# Side-chain swaps in a minibinder against a DUF7683 domain-containing protein

This site asked a binder to cover aromatic and aliphatic side chains while accommodating the acidic groups around them, which are costly to strip of water. It lay across strands and loops of the DUF7683 domain-containing protein from a Pyrinomonadaceae bacterium.

Target sequence: MSNSQITETISATPGVALVERVMTVFDNETERLVTEYPLDSFDLKDFKHQFAVTDDDDPLMYNVYPVAPKDGGFVSKYLNGEVVFDFDKNAYFIECYDAG

Starting 85-residue minibinder: SVSFKSFRKELVGLNPEYPEKAEPVKELLREVKEEAEAGNLDPQQIREGRHIIKQLLLFIEQQGDEKYSEIEEEAKEALEALEAQ

In silico complex, binder last:
Amino acid sequence: MSNSQITETISATPGVALVERVMTVFDNETERLVTEYPLDSFDLKDFKHQFAVTDDDDPLMYNVYPVAPKDGGFVSKYLNGEVVFDFDKNAYFIECYDAG
Amino acid sequence: SVSFKSFRKELVGLNPEYPEKAEPVKELLREVKEEAEAGNLDPQQIREGRHIIKQLLLFIEQQGDEKYSEIEEEAKEALEALEAQ
């Protein structure tokens, strides 16, 4: 089945995959995705430092990383203050979605 | 039923030095494929499965095919099953 394609997305950075950096929120009881937030002005170097990500393991930080209570203050700076963390109710993850 | 939160937790544990930690991810991929082929996934689950599997494939591509070749094959099969829905 062929659908009309009316939107064209062009990578902003040649030679680098187009990705979207997000924090996902899962309800601990239902285990379903509640929502996701874009990480505004994502800084790869600062995130790799905060989450102890090495170049040998994940140079572009494409894997999934849990947000622990100790990380909340750091991550909040990239959420524009939109999120109140409740670690008893929810699990939070730093993720990298394919945007291309 | 398939838990995509559990999928995230198992991705956190992936490490080529400890290949036994890859088995839960392979089991989840097989479960996704089986549930998709059976028509047992709702539209949100199909979307969630496509997102997490594409993310896994990005990570694998970064690592080199040989390190995660079995997971890559199973991820592509599960993705194909989801996209056929």
């Amino acid at each position: 089945m062929s659908n009309s394609q009316i939107t064209e997305t062009i990578s902003a950075t040649p030679g680098v995959a187009l990705v979207e950096r997000v924090m996902t929120v899962f309800d601990n009881e239902t285990e379903r995705l509640v929502t996701e937030y874009p990480l505004d002005s994502f800084d790869l170097k600062d995130f790799k430092h905060q989450f102890a990500v090495t170049d040998d393991d994940d140079p572009l930080m494409y894997n999934v990383y849990p947000v622990a209570p100790k990380d909340g203050g750091f991550v909040s700076k990239y959420l524009n203050g939109e999120v109140v963390f409740d670690f008893d109710k929810n699990a939070y993850f730093i993720e990298c979605y394919d945007a291309g | 039923s398939v838990s995509f939160k559990s999928f995230r937790k198992e991705l956190v544990g992936l490490n080529p030095e400890y290949p036994e930690k890859a088995e839960p991810v392979k089991e989840l991929l097989r479960e996704v494929k089986e549930e998709a082929e059976a028509g047992n996934l709702d539209p949100q689950q199909i979307r969630e499965g496509r997102h997490i599997i594409k993310q896994l494939l990005l990570f694998i591509e970064q690592q080199g095919d040989e390190k995660y070749s079995e997971i890559e094959e199973e991820a592509k099969e599960a993705l194909e099953a989801l996209e056929a829905q």

All structures and effects came from a prediction model and its rating of the interface, not from measurement. Each trial was built on and compared with the template, the best design up to that point.

## Trial 1: K to N at position 5

In the binder's first helix, K5 lay against target F26, N28 and E31 and hydrogen-bonded to N28. With asparagine there, the design ranked far lower. N5 reached only E31, suggesting that a short polar side chain left the F26 ring poorly covered.

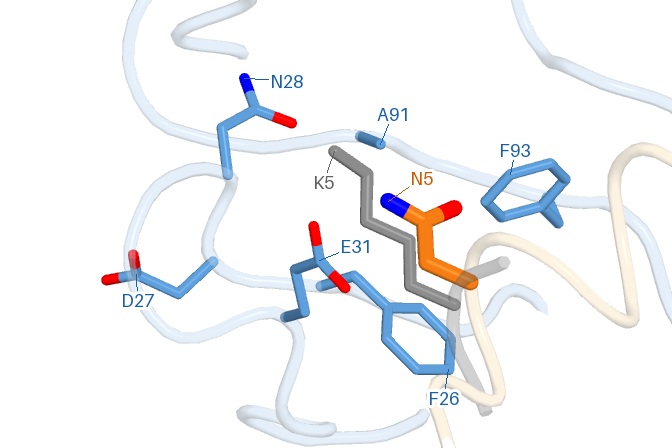
K to N at position 5, with the old side chain gray, the new one orange and target residues, including F26, N28 and E31, blue. Dashes in these pictures mark polar contacts in a single prediction; only those that persist from model to model count as bonds in the text.

## Trial 2: F to A at position 4

Binder F4, also in helix 1, only grazed target F26. Alanine was predicted to destabilize the complex greatly. A4 brushed target E31, while binder K5 and R8 lost packing against target N28 and F93, respectively. The ring may have held the helix in position.

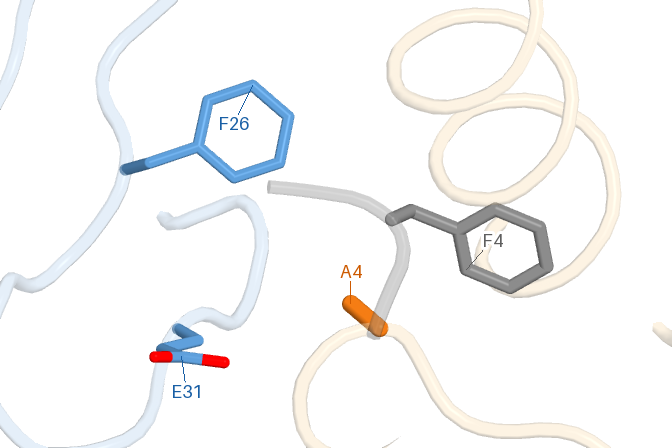
F to A at position 4, beside target F26 and E31.

## Trial 3: Q to S at position 55

From helix 3, binder Q55 hydrogen-bonded to the backbone of target Y62 and touched C96. The serine variant was predicted to bind more tightly and became the template. S55 bonded to the C96 backbone instead, and a smaller residue probably fitted more easily against that strand.

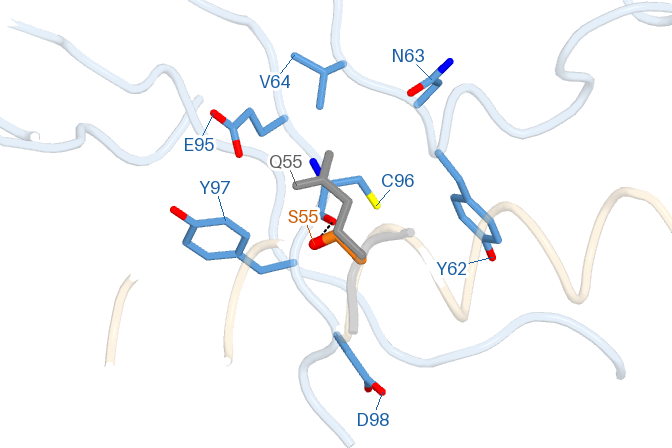
Q to S at position 55, with target Y62, E95 and C96.

## Trial 4: V to L at position 12 and Q to I at position 62

The binder's loop residue V12 rested on target V64 and P66. Its Q62, in helix 3, contacted target D58, P59, L60 and Y62, hydrogen-bonding to D58 and the L60 backbone. Together the swaps were expected to hurt badly. L12 shifted to target Y65 and P66, and I62 kept only L60 and Y62. Either change could have been responsible.

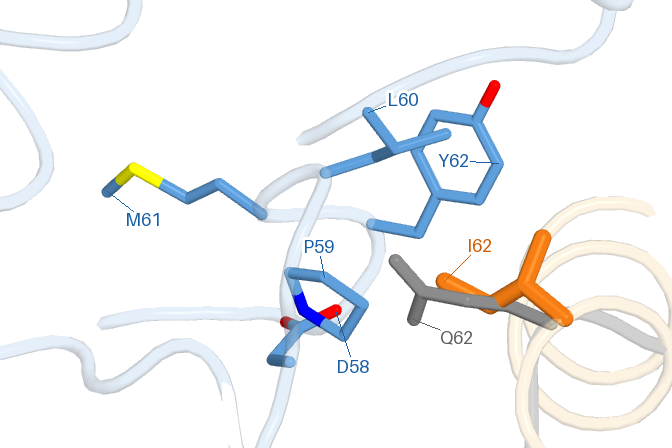
Q to I at position 62, against the target loop from D58 to Y62.

## Trial 5: Q to R at position 62

Binder Q62, with its hydrogen bonds and packing along the same target loop, was next replaced alone. The design ranked lower. R62 touched only target L60 and Y62 and formed no salt bridge with D58. Despite its complementary charge, arginine may have been too long to settle beside P59.

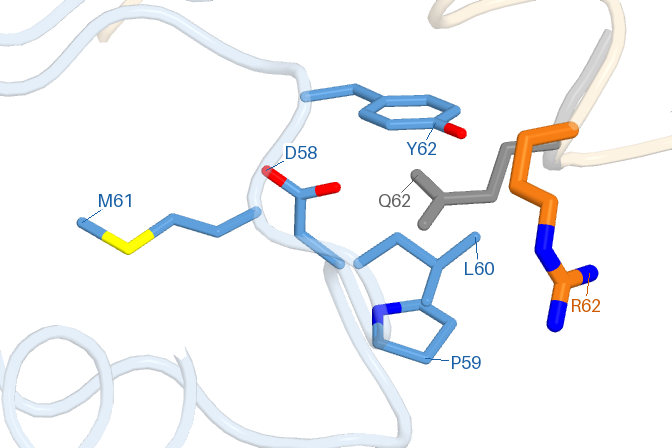
Q to R at position 62, with target D58, P59, L60 and Y62.

## Trial 6: K to L at position 5 and P to E at position 19

In the template, binder K5 touched target F26, E31 and A91 and hydrogen-bonded to N28. Binder P19, in helix 2, had no lasting target contact. The pair was predicted to stabilize the complex, and both swaps were carried forward.

L5 lay against target F26, E31 and F93, and binder N15 and P16 picked up contacts with target D57. Leucine plausibly suited the two aromatic rings. E19 stayed off the interface, but an indirect contribution could not be excluded.

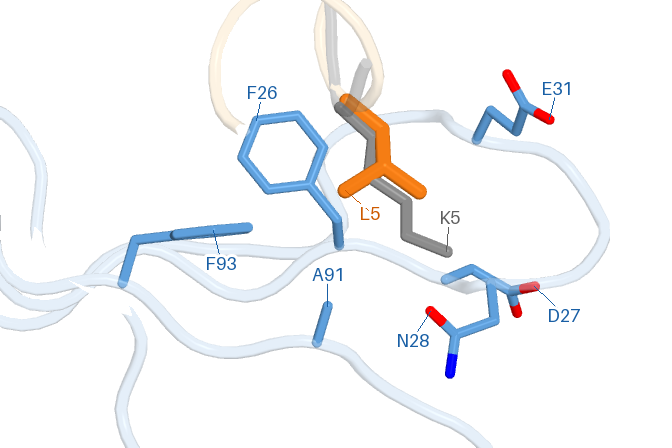
K to L at position 5, near target F26, N28, E31 and F93.

## Trial 7: V to A at position 12 and L to F at position 58

Binder V12 covered target V64 and P66, while L58 in helix 3 met target Y62 and D98. Weaker binding was predicted for the double swap. F58 added target A17 and V19, but A12 scarcely reached its partners, and binder P16 left target D57. Lost loop packing or an oversized ring could each have explained the result.

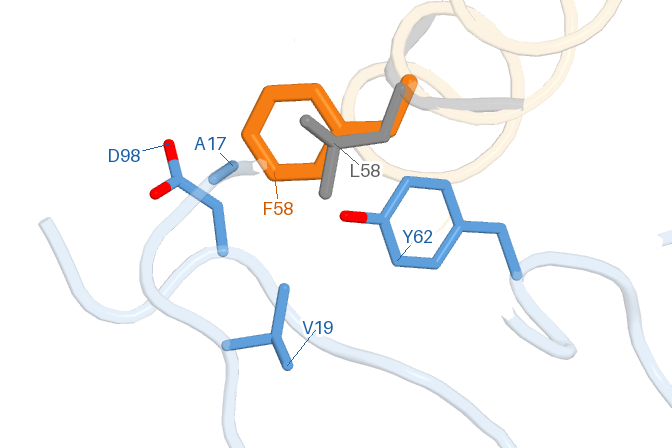
L to F at position 58, among target A17, V19, Y62 and D98.

## Trial 8: L to I at position 58

Binder L58, against target Y62 and D98, was exchanged for its isomer. The ranking hardly moved, and leucine stayed. I58 kept both partners and added target A17, so either aliphatic shape seemed adequate.

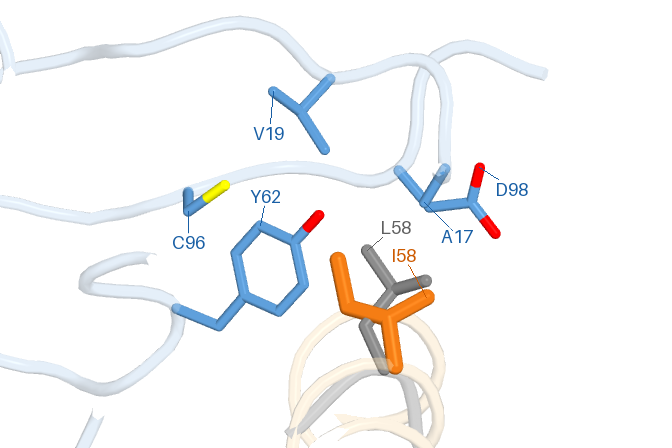
L to I at position 58, with target A17, Y62 and D98.

## Trial 9: F to I at position 4

Binder F4 made only glancing contact with target F26 and E31. Isoleucine was expected to hurt. I4 pressed more fully on F26, but binder E48 came close to the like charge of target E36. As with alanine, removing the ring appeared to disturb the interface elsewhere.

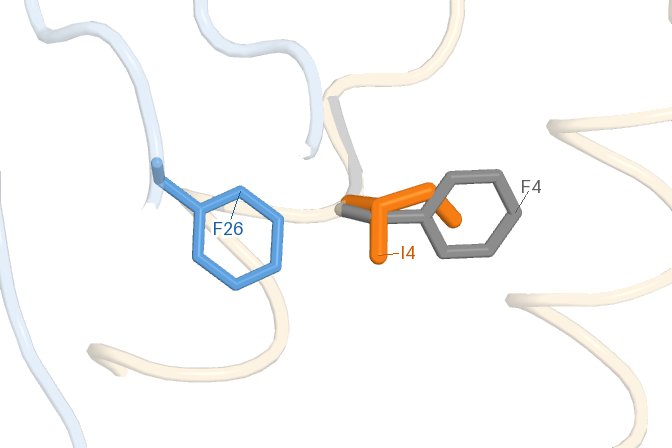
F to I at position 4, next to target F26.

## Trial 10: R to S at position 8 and I to L at position 52

Binder R8, in helix 1, stretched over target F26, V64, F93 and E95, forming a salt bridge with the last. Binder I52, in helix 3, skimmed V64 and E95. The variant ranked about level with the template and was not kept.

S8 touched only F93, and L52 remained marginal, while binder S3 and K9 gained packing on target E31 and F93, respectively. Those contacts, or the leucine, may have offset the loss of arginine.

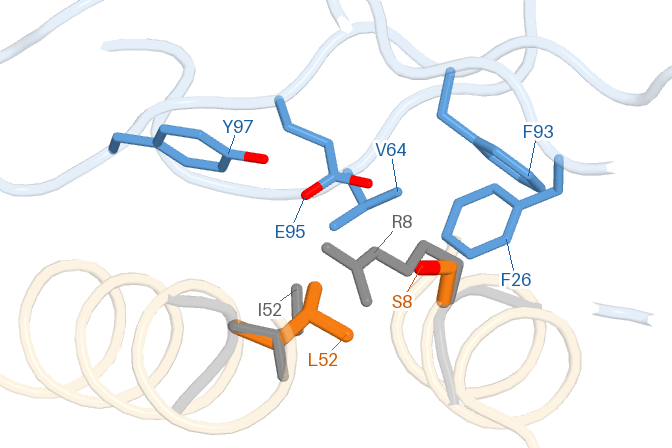
R to S at position 8 and I to L at position 52, with target F26, V64, F93 and E95.

## Trial 11: N to H at position 15 and Q to M at position 62

The binder's loop residue N15 hydrogen-bonded to the backbone of target D57. Binder Q62 bonded to target D58 and the L60 backbone and lay against D58, P59 and Y62. This design was predicted to bind far more weakly.

H15 touched D57 and bonded to its side chain instead, and binder P16 lost contact there. M62 kept the packing without the hydrogen bonds. This trial alone could not separate the two effects.

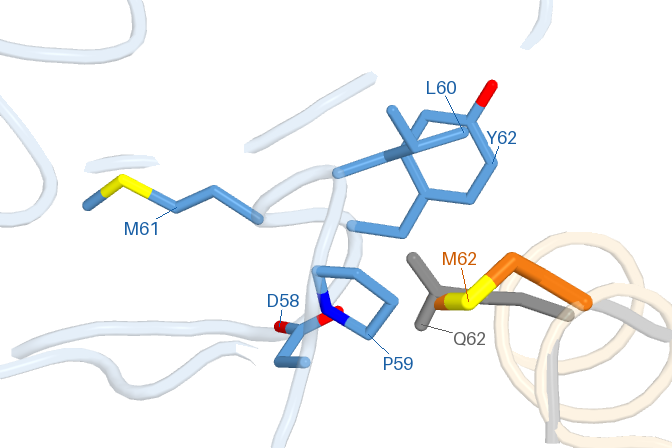
Q to M at position 62, beside target D58, P59, L60 and Y62.

## Trial 12: L to S at position 11

Binder L11, in helix 1, leaned on target V64 and made a backbone hydrogen bond to N63. Serine ranked far lower. The hydrogen bond survived but the V64 contact disappeared, pointing to hydrophobic coverage as leucine's likely contribution.

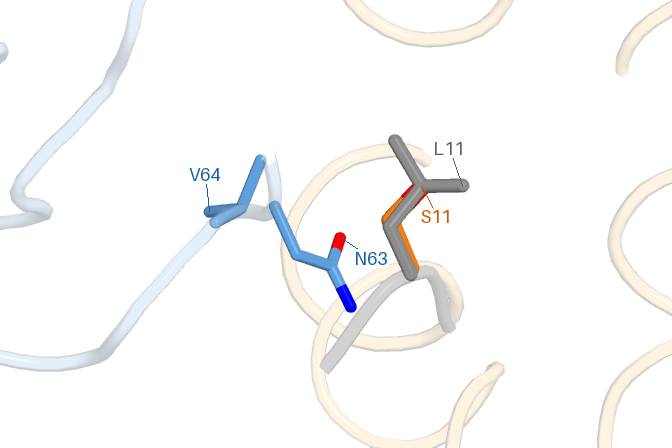
L to S at position 11, with target N63 and V64.

## Trial 13: Q to M at position 62

Methionine alone now replaced binder Q62, the hydrogen-bond partner of target D58 and L60. Predicted binding was essentially unchanged, and glutamine was retained. M62 nestled against target P59, L60 and Y62, so the hydrogen bonds seemed dispensable when P59 stayed covered. That implicated H15, alone or combined with methionine, in the large drop of trial 11.

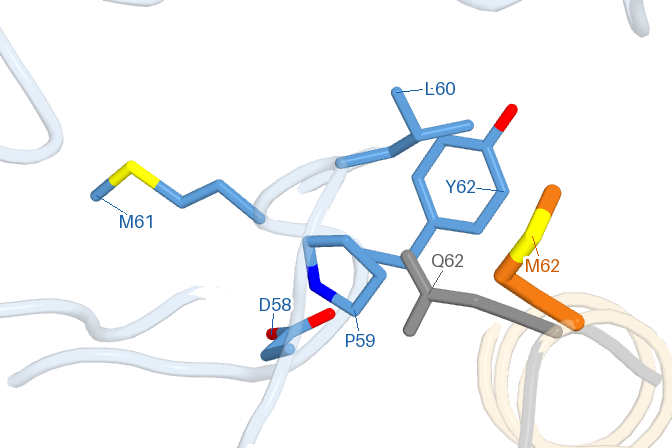
Q to M at position 62, along target residues D58 to Y62.

## Trial 14: L to W at position 5

Binder L5 sat against target F26, E31 and F93. Tryptophan was predicted to destabilize the complex. W5 kept those partners and added target A91, so the contacts did not explain the decline. The rigid indole may have been too bulky.

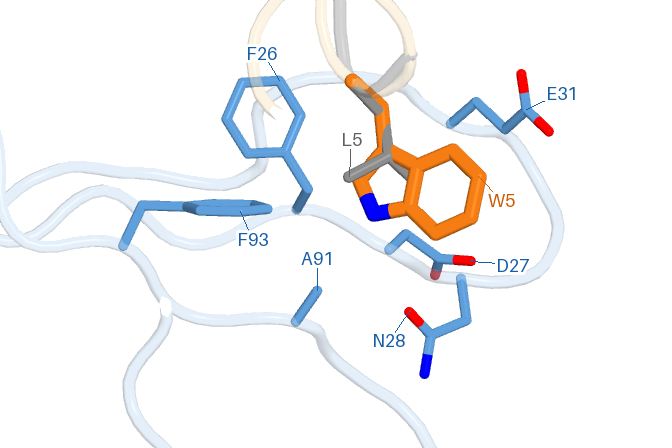
L to W at position 5, among target F26, E31, A91 and F93.

## Trial 15: S to G at position 55

Binder S55 hydrogen-bonded to the backbone of target C96. Glycine was expected neither to help nor to hurt, and serine remained. G55 only brushed target Y62 and C96, suggesting that the gain in trial 3 owed more to removing bulk than to serine's hydrogen bond.

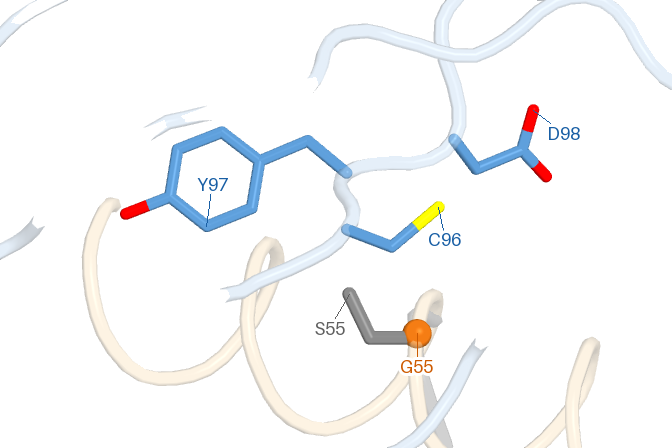
S to G at position 55, facing target C96, Y97 and D98.

## Trial 16: R to Y at position 8

Binder R8 combined packing on target F26, V64, F93 and E95 with a salt bridge to E95. The tyrosine variant ranked lower. Y8 kept the packing partners but offered E95 only a neutral hydrogen bond, and binder V12 lost target V64. Since the serine variant had managed without the salt bridge, albeit with a second swap, crowding by the ring may have mattered more than charge.

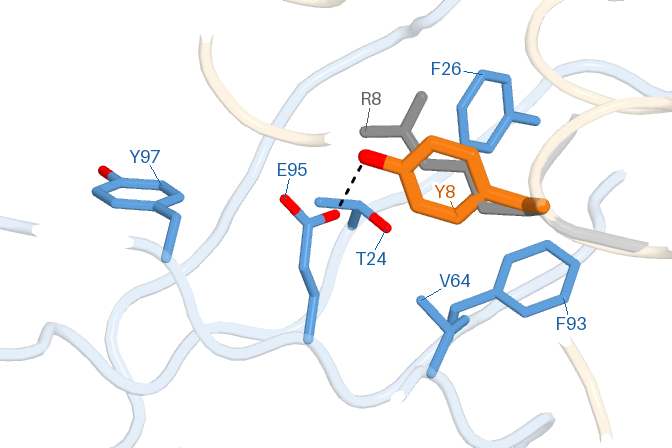
R to Y at position 8, with target F26, V64, F93 and E95.

## The final design and what the predictions favored

The best design carried Q to S at position 55, K to L at position 5 and P to E at position 19. It ranked far higher than the start, and its interface was predicted with confidence.

Final sequence: SVSFLSFRKELVGLNPEYEEKAEPVKELLREVKEEAEAGNLDPQQIREGRHIIKSLLLFIEQQGDEKYSEIEEEAKEALEALEAQ

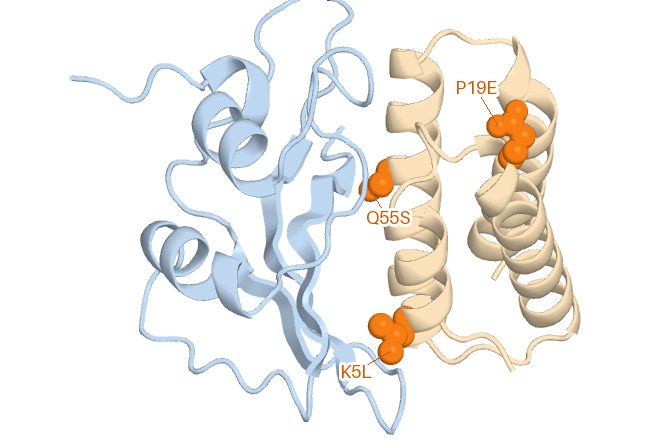
The final complex, with the target pale blue, the binder pale orange and the side chains changed from the start as orange spheres.

The predictions favored medium-sized hydrophobic side chains over the target's nonpolar patches: leucine at binder position 5 against F26 and F93, and leucine at 11 against V64. Valine at 12 covered V64 and P66, though it was never varied alone. Phenylalanine was preferred at 4 despite little direct contact, and arginine at 8 was favored over tyrosine near target E95.

On helix 3, the predictions favored a small residue at 55 beside target C96, leucine or isoleucine at 58 against target Y62, and glutamine or methionine at 62 reaching target P59. They argued against asparagine or tryptophan at 5, a smaller residue at 4, serine at 11, arginine at 62 and probably histidine at 15, where asparagine bonded to the backbone of target D57.